# Substitutions in a minibinder against a Dermacoccus WXG100 protein

The target was a WXG100 family type VII secretion target from Dermacoccus, possibly a single domain of the full protein. Its binding site lay along two helices and the loop between them.

Target sequence: MSSLADDIRAQARVARTVGTSLSTTASNTRTKITTMHWKSTSADFCRQKLTEFTRIMDQRSADAHALAAKIDAHAASVESRVDTIEAIAGLPGRVADAVTGPPAQSRPIPTEAIRGGAAW

Starting minibinder, 68 residues: SVVSRNIPTEETPDHVSERETTVDENGNITIELRIRKKGRKKPILKRTVTINASDGTVTSTITPEDDD

Predicted starting complex, target first:
């Protein structure tokens, strides 16, 4: 049903979902930090570490969005190659969903974006 | 299955912080921040963030929850 380029774009959408959700989680965490009534040395340390954690999540959110943009560029490149093949062969613009089995990507979020932030 | 562990341990005279990241074979990611007093096993605060590889859903919990 979906083209190869559309399958690749689905991965970009997942990466964007991760990015948006990470920034939302960071924002919710910052709200917790500013509304904590807890006063003690333990509370101060927790606020400090939670603040550091939110900065890491925001950085990973930015990384996820950058990866999504790269994935979209890849999908556009694939789509252009398919169109060229069709013009030569006179076939419709659809690449068959590989009933003949190109290797499947089993992960919607490429490890590279998440692993690239090794400071997790 | 893939498990990746990254624990940057930081200490002060009174506290330790730990952060652990695991990645399973499907690409699902769990990130846990644990903060505890030195000499204690039980964290005074734990923040867990889980990323679902199939749809990108991120969920999070904090313990203790709203215990201000």
């Amino acid at each position: 049903m979906s083209s190869l380029a559309d399958d690749i774009r689905a991965q970009a959408r997942v990466a964007r979902t991760v990015g948006t959700s990470l920034s939302t989680t960071a924002s919710n965490t910052r709200t917790k930090i500013t509304t904590m009534h807890w006063k003690s040395t333990s509370a101060d340390f927790c606020r400090q570490k939670l603040t550091e954690f939110t900065r890491i999540m925001d950085q990973r959110s930015a990384d996820a969005h950058a990866l999504a943009a790269k994935i979209d560029a890849h999908a556009a490149s694939v789509e252009s190659r398919v169109d060229t093949i069709e013009a030569i062969a006179g076939l419709p613009g659809r690449v068959a969903d590989a009933v003949t089995g190109p290797p499947a990507q089993s992960r919607p979020i490429p490890t590279e974006a998440i692993r690239g932030g090794a400071a997790w | 299955s893939v498990v990746s562990r990254n624990i940057p341990t930081e200490e002060t005279p009174d506290h330790v912080s730990e952060r652990e990241t695991t990645v399973d074979e499907n690409g699902n990611i769990t990130i846990e921040l644990r903060i505890r007093k030195k000499g204690r096993k039980k964290p005074i605060l734990k923040r867990t963030v889980t990323i679902n590889a199939s749809d990108g859903t991120v969920t999070s919990t904090i313990t203790p929850e709203d215990d201000d």

The starting binder laid its strands across target F45, C46, L50 and F53, a largely nonpolar patch beside the positively charged K49. It also reached target V18, S21 and T29 on the other helix, and M36 and H37 in the loop. Every structure here, and every gain, loss or neutral effect, was computed rather than measured. Each step began from the working design, meaning the best one up to that point.

## 1. T12->E + S17->T + P64->Y

Introducing T12->E + S17->T + P64->Y greatly increased the binder's predicted affinity. In a binder loop, E12 kept threonine's contact with target F45 and added a salt bridge to target K49. Binder Y64, on a strand, lay against target M36 and W38, where proline had made no lasting contact. Binder T17 only grazed target F45 and K49, which serine had rested against.

Both the charge pairing and the added aromatic surface plausibly helped, though this step could not separate them. All three substitutions were carried forward.

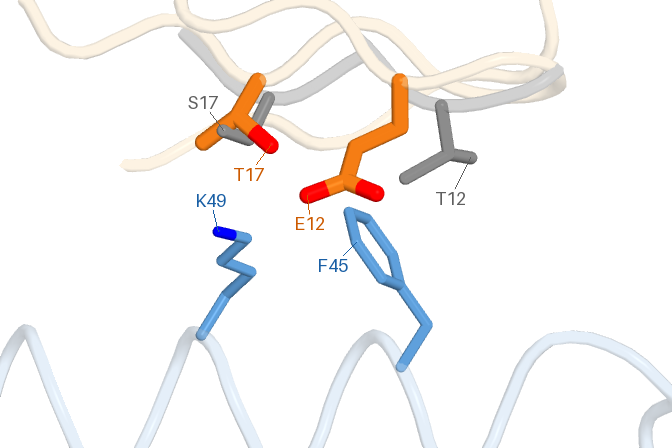
T12->E and S17->T beside target F45 and K49, with old side chains in gray, new ones in orange and target residues in blue. In every panel, a dashed line is a polar contact in that particular model; some don't hold up in repeat predictions, and the text doesn't count them.

## 2. D66->Y + D67->T + D68->Q

D66->Y + D67->T + D68->Q was predicted to reduce affinity sharply and was dropped. In the binder's tail, D66 had hydrogen bonded to target W38 and the K39 backbone, and D67 to target S40 and the T41 backbone, while D68 brushed target K39. The variant could not be placed reliably, perhaps because the short acidic side chains had helped anchor the tail.

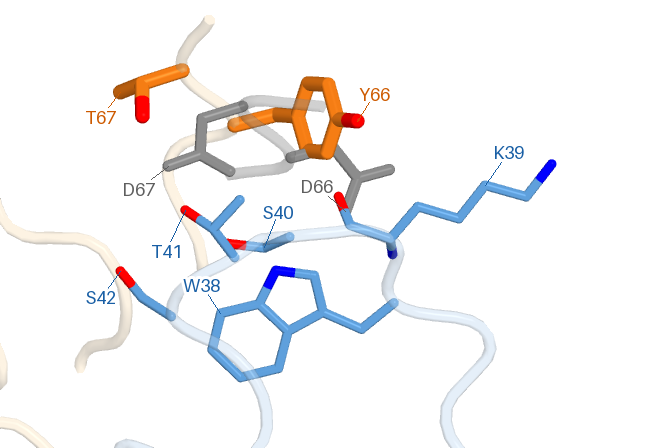
D66->Y and D67->T overlaid on the earlier pose, with target W38, K39, S40, T41 and S42.

## 3. E65->W

The E65->W variant was expected to be far less able to bind and was discarded. On its strand, binder E65 had made a backbone hydrogen bond with target W38, which tryptophan merely skimmed. Binder I51 also lost contact with target L22, suggesting that the bulky ring disturbed how the binder sat.

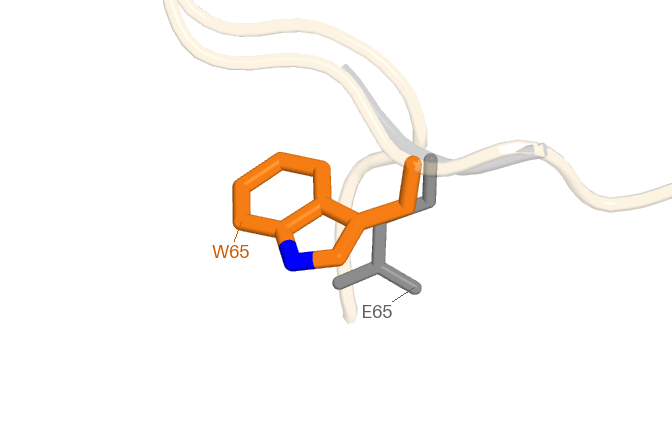
E65->W, with no target residue near enough to draw.

## 4. E12->S + I35->V + Y64->K

Computationally, the binder carrying E12->S + I35->V + Y64->K bound very unfavorably compared with the working design and was not kept. No dependable complex emerged. Serine removed the charge facing target K49, valine shortened a strand residue touching target F45, C46 and K49, and lysine replaced the ring against target M36 and W38. Any of these could have contributed.

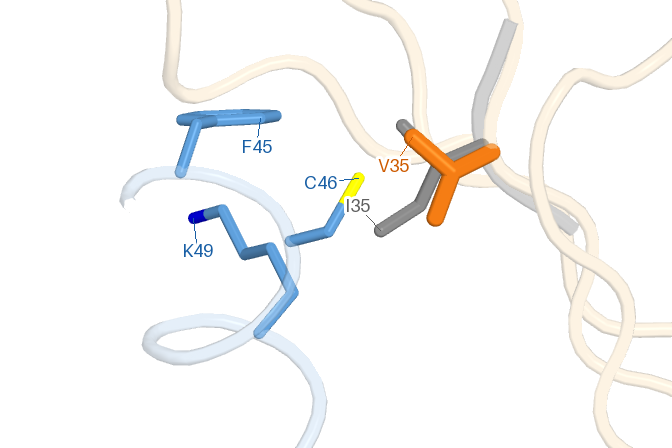
I35->V overlaid on the earlier pose, with target F45, C46 and K49.

## 5. K41->D

Relative to the working design, K41->D strengthened the modelled association and was carried forward. Neither residue at this binder loop position touched the target consistently, so contacts did not explain the gain. A more negative binder might suit a site bearing several lysines.

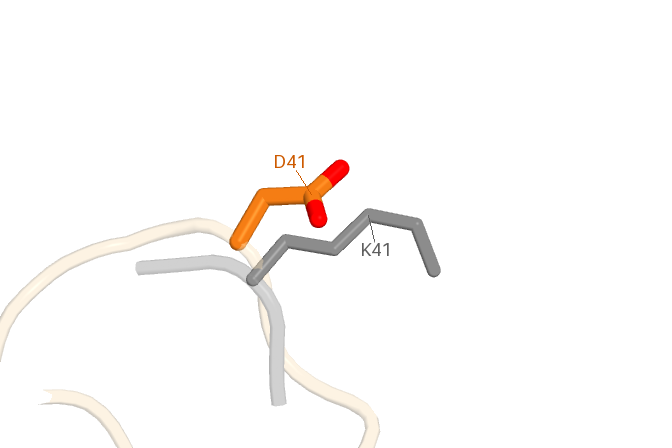
K41->D, with no target residue within drawing range.

## 6. T17->Y + I35->W + V58->K

Much weaker binding was computed for T17->Y + I35->W + V58->K, which was rejected. The variant had no well-defined position on the target. Large rings at binder strand positions 17 and 35 may have crowded target F45 and K49, while lysine put a charge where binder V58 had nestled against target S21 and L22.

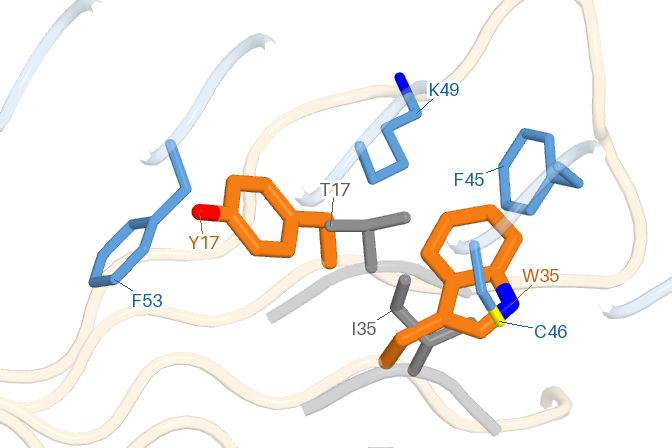
I35->W and T17->Y overlaid on the earlier pose, with target F45, C46, K49 and F53.

## 7. I29->L + I35->F + D66->S

Introducing I29->L + I35->F + D66->S greatly decreased predicted affinity, so the working design stayed. Binder I29, on a strand, had made no lasting target contact, whereas I35 had fitted against target F45, C46 and K49, and D66 had hydrogen bonded to target W38. Crowding at position 35 was again possible, but the variant's placement was uncertain and no substitution could be singled out.

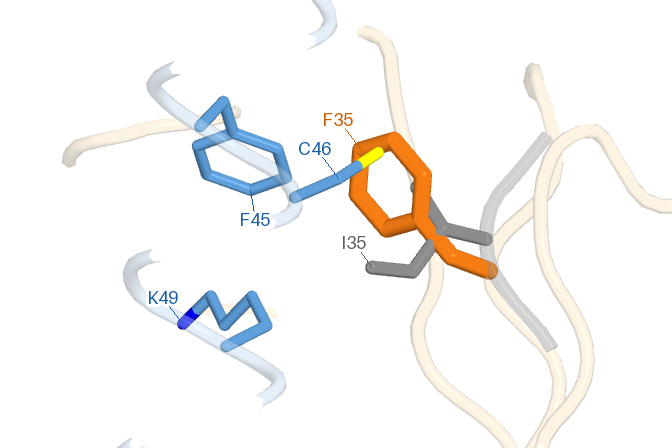
I35->F overlaid on the earlier pose, with target F45, C46 and K49.

## 8. V58->N + Y64->M + D66->Y

V58->N + Y64->M + D66->Y was predicted to reduce affinity greatly and was set aside. Polar binder N58 lost valine's contact with target L22 and only brushed S21 and T25. Binder M64 still met target M36 and W38. Binder Y66 touched target W38 without aspartate's hydrogen bond, and the backbone bonds from binder G56 to target V18 and binder E65 to target W38 disappeared. The binder seemed to loosen at both the helix and the loop.

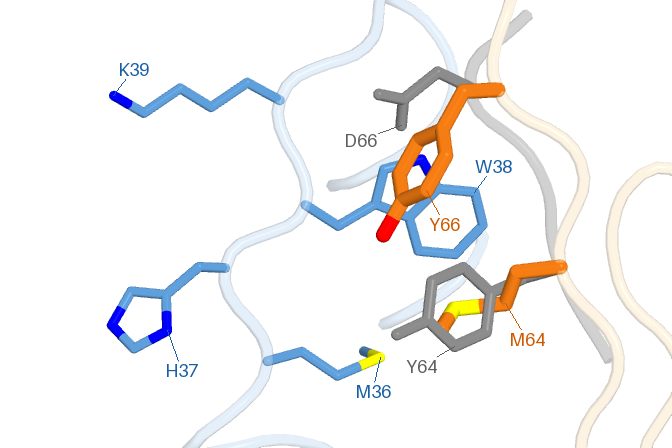
D66->Y and Y64->M beside target M36, H37, W38 and K39.

## 9. R19->H

The R19->H variant was expected to be less able to bind and was not adopted. On its strand, binder R19 had lightly touched target F53 and I56, while the shorter histidine grazed only F53. Binder I31 also lost target W120, and binder G56 its backbone bond to target V18. Arginine's reach or charge may have mattered.

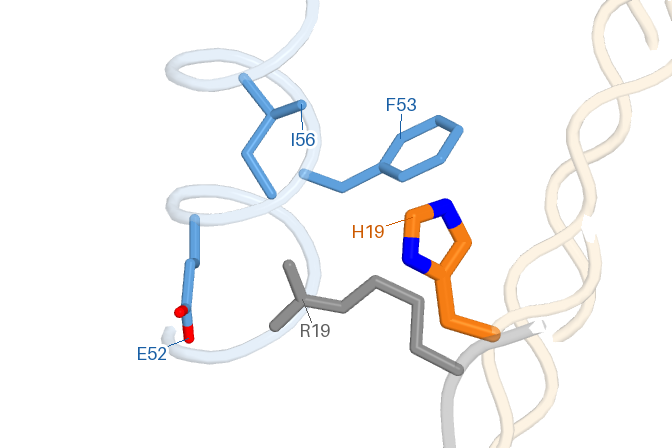
R19->H beside target E52, F53 and I56.

## 10. E12->I

Computationally, the binder carrying E12->I bound far less favorably than the working design and was dropped. It could not be positioned with confidence. Isoleucine could in principle cover target F45 but could not form a salt bridge with target K49, which suggested that glutamate's charge was important.

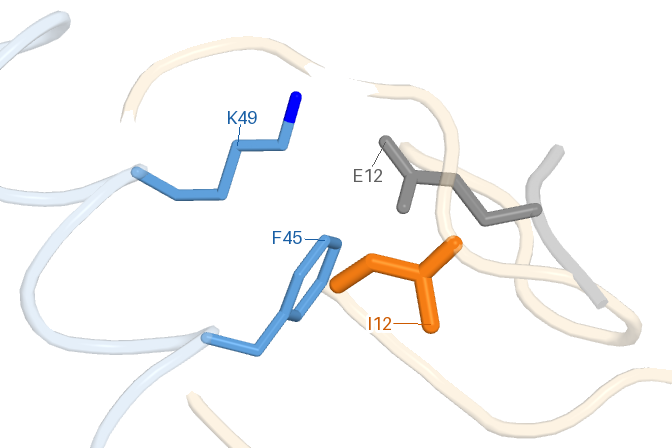
E12->I overlaid on the earlier pose, with target F45 and K49.

## 11. E12->V

Relative to the working design, E12->V greatly weakened the predicted association, and glutamate stayed. Valine also gave no reliable complex, so a smaller nonpolar side chain was no remedy. Glutamate probably suited this spot because its methylene groups could rest on target F45 while its carboxylate met target K49.

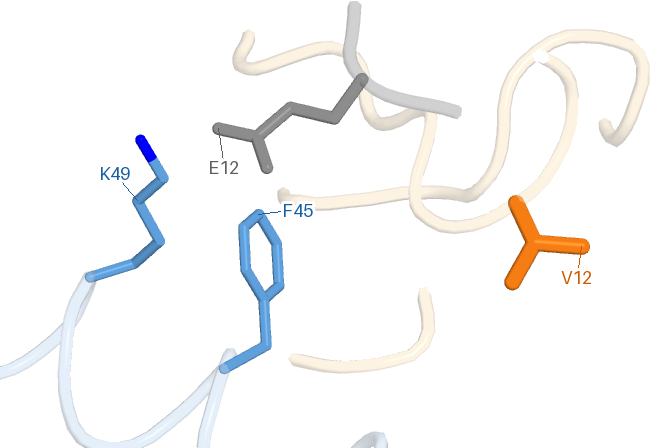
E12->V overlaid on the earlier pose, with target F45 and K49.

## 12. T21->H

Essentially unaltered binding was computed for T21->H, and threonine was retained. Binder T21, on a strand, had skimmed target W120, and histidine added only a glancing contact with target R115. Such light contacts outside the main site apparently counted for little.

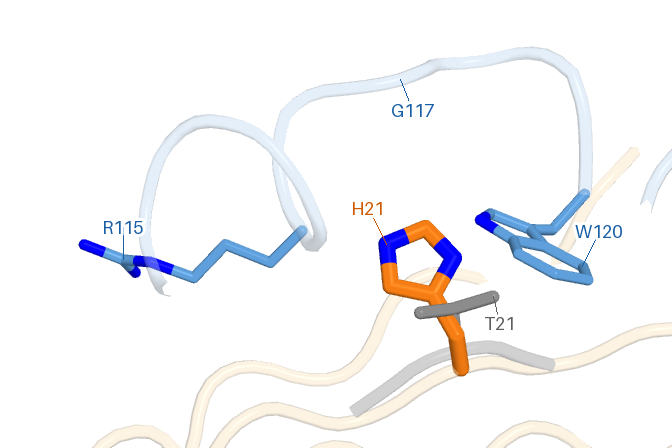
T21->H beside target R115, G117 and W120.

## 13. Y64->P

Introducing Y64->P sharply decreased predicted affinity, so tyrosine stayed. This reversion removed the contacts with target M36 and W38, along with the backbone bonds from binder E65 to target W38 and binder G56 to target V18. It isolated position 64 as important to the working design. Proline lacks both tyrosine's aromatic ring and a backbone NH, so it may have cost strand geometry as well as packing.

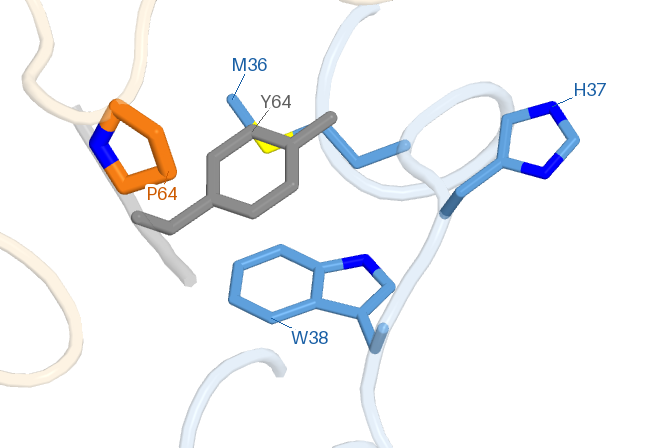
Y64->P beside target M36, H37 and W38.

## 14. R47->M

R47->M was predicted to enhance affinity and joined the working design. On its strand, binder R47 had lain against target T29, L50 and F53 and hydrogen bonded to T29. Methionine kept those neighbors without the bond, and an uncharged, flexible chain probably suited this mostly nonpolar patch better. The binder's tail also shifted, with D66 and D67 gaining bonds to the target K39 backbone and D66 losing its bond to target W38.

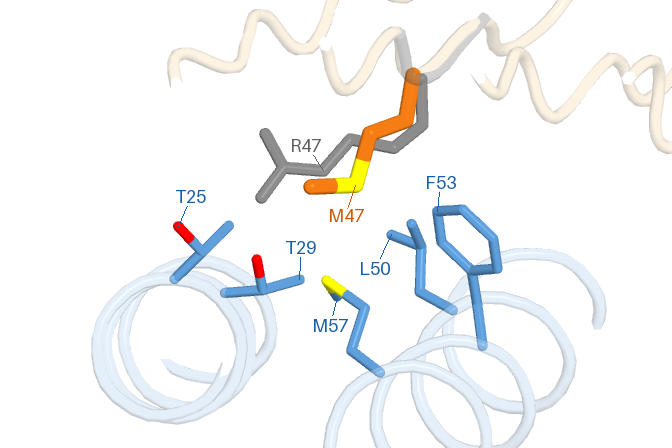
R47->M among target T25, T29, L50, F53 and M57.

## 15. R19->I

The R19->I variant was expected to be less able to bind and was rejected. Binder R19 now rested against target F53, and isoleucine did likewise, but the salt bridge between binder E12 and target K49 was lost. Nonpolar contact alone apparently did not replace arginine.

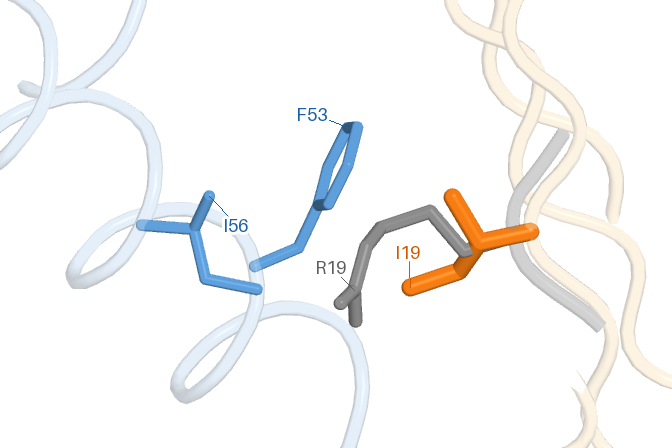
R19->I beside target F53 and I56.

## 16. R19->E

Computationally, the binder carrying R19->E bound much less favorably than the working design and was discarded. Glutamate hardly reached target F53, and binder E10 and E12 both lost their salt bridges to target K49. With binder E10 already near target E52, reversing the charge may have made this region too acidic.

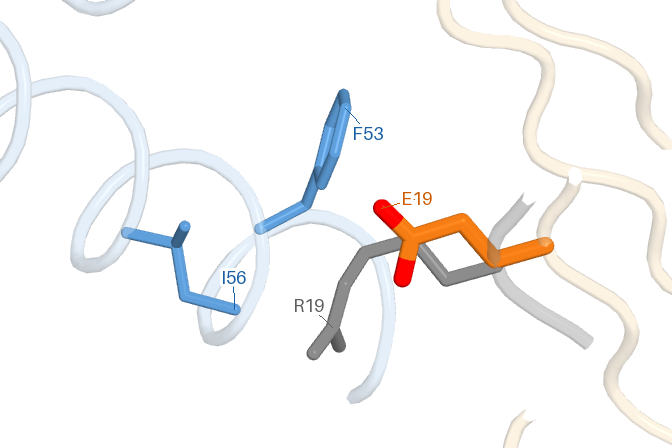
R19->E beside target F53 and I56.

## 17. R19->I + S54->K + T63->E

Relative to the working design, R19->I + S54->K + T63->E weakened the modelled association and was not kept. Binder I19 again met target F53 while binder E12 lost its salt bridge. Binder loop position 54 grazed target V14 before and after, and strand position 63 made no lasting contact. The outcome resembled that of R19->I alone.

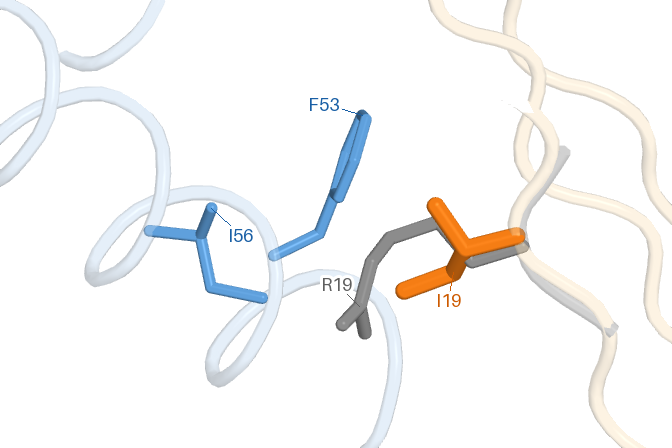
R19->I with target F53 and I56.

## 18. T17->V

About the same binding was computed for T17->V, so threonine remained. Valine sat more fully against target F45 and K49 than the similarly shaped threonine, but closer contact at this binder strand position brought no clear predicted benefit.

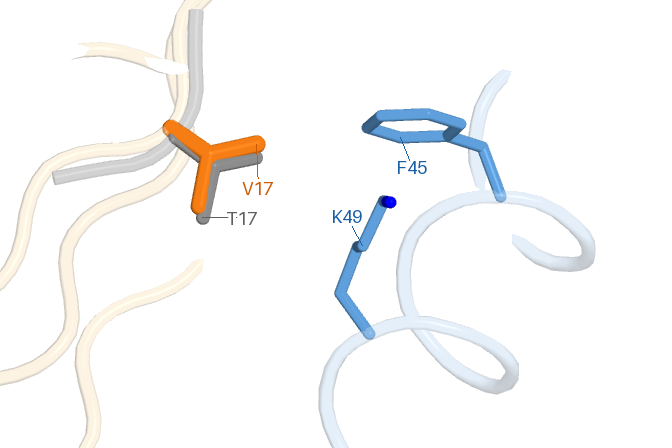
T17->V beside target F45 and K49.

## The resulting design

The best design overall came from step 14 and carried T12->E + S17->T + K41->D + R47->M + P64->Y. It was predicted to bind far better than the starting design, with a confidently modelled interface.

Final sequence: SVVSRNIPTEEEPDHVTERETTVDENGNITIELRIRKKGRDKPILKMTVTINASDGTVTSTITYEDDD

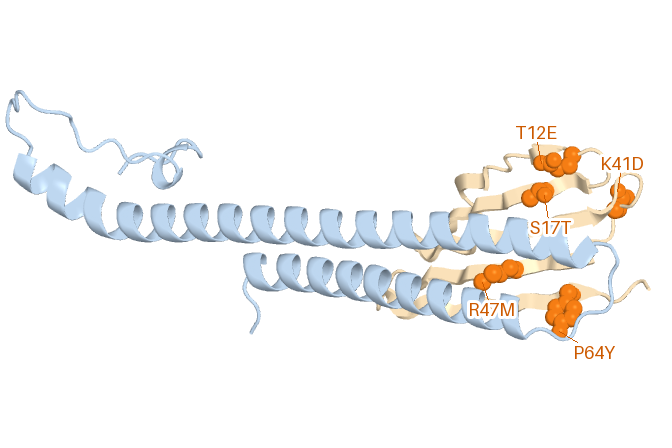
The whole final complex, with the target in pale blue, the binder in pale orange and side chains that differ from the start as orange spheres.

## What this target wants from a binder

The predictions favored a nonpolar strand face against the target helices. Binder I31, L33, I35, I44, L45, M47 and V49 covered the patch around target C46, L50 and F53, with methionine preferred to arginine at 47. Binder I51 and V58 met target V18, S21 and L22.

Around that core, the predictions favored glutamate at binder position 12, joining E10 opposite target K49, and arginine at 19 beside target F53. At the target loop, they favored tyrosine at binder position 64 against M36 and W38, followed by E65 and an acidic, hydrogen-bonding tail. Aspartate was preferred to lysine at binder position 41 despite making no steady contact, while valine at 17 and histidine at 21 were tolerated.

The binder substitutions to avoid, by these predictions, were branched nonpolar residues at 12, proline at 64, tryptophan at 65 and replacements of R19, especially an acidic one. Resizing I35, making V58 polar and removing tail aspartates also looked unfavorable, although these were tried only in combinations.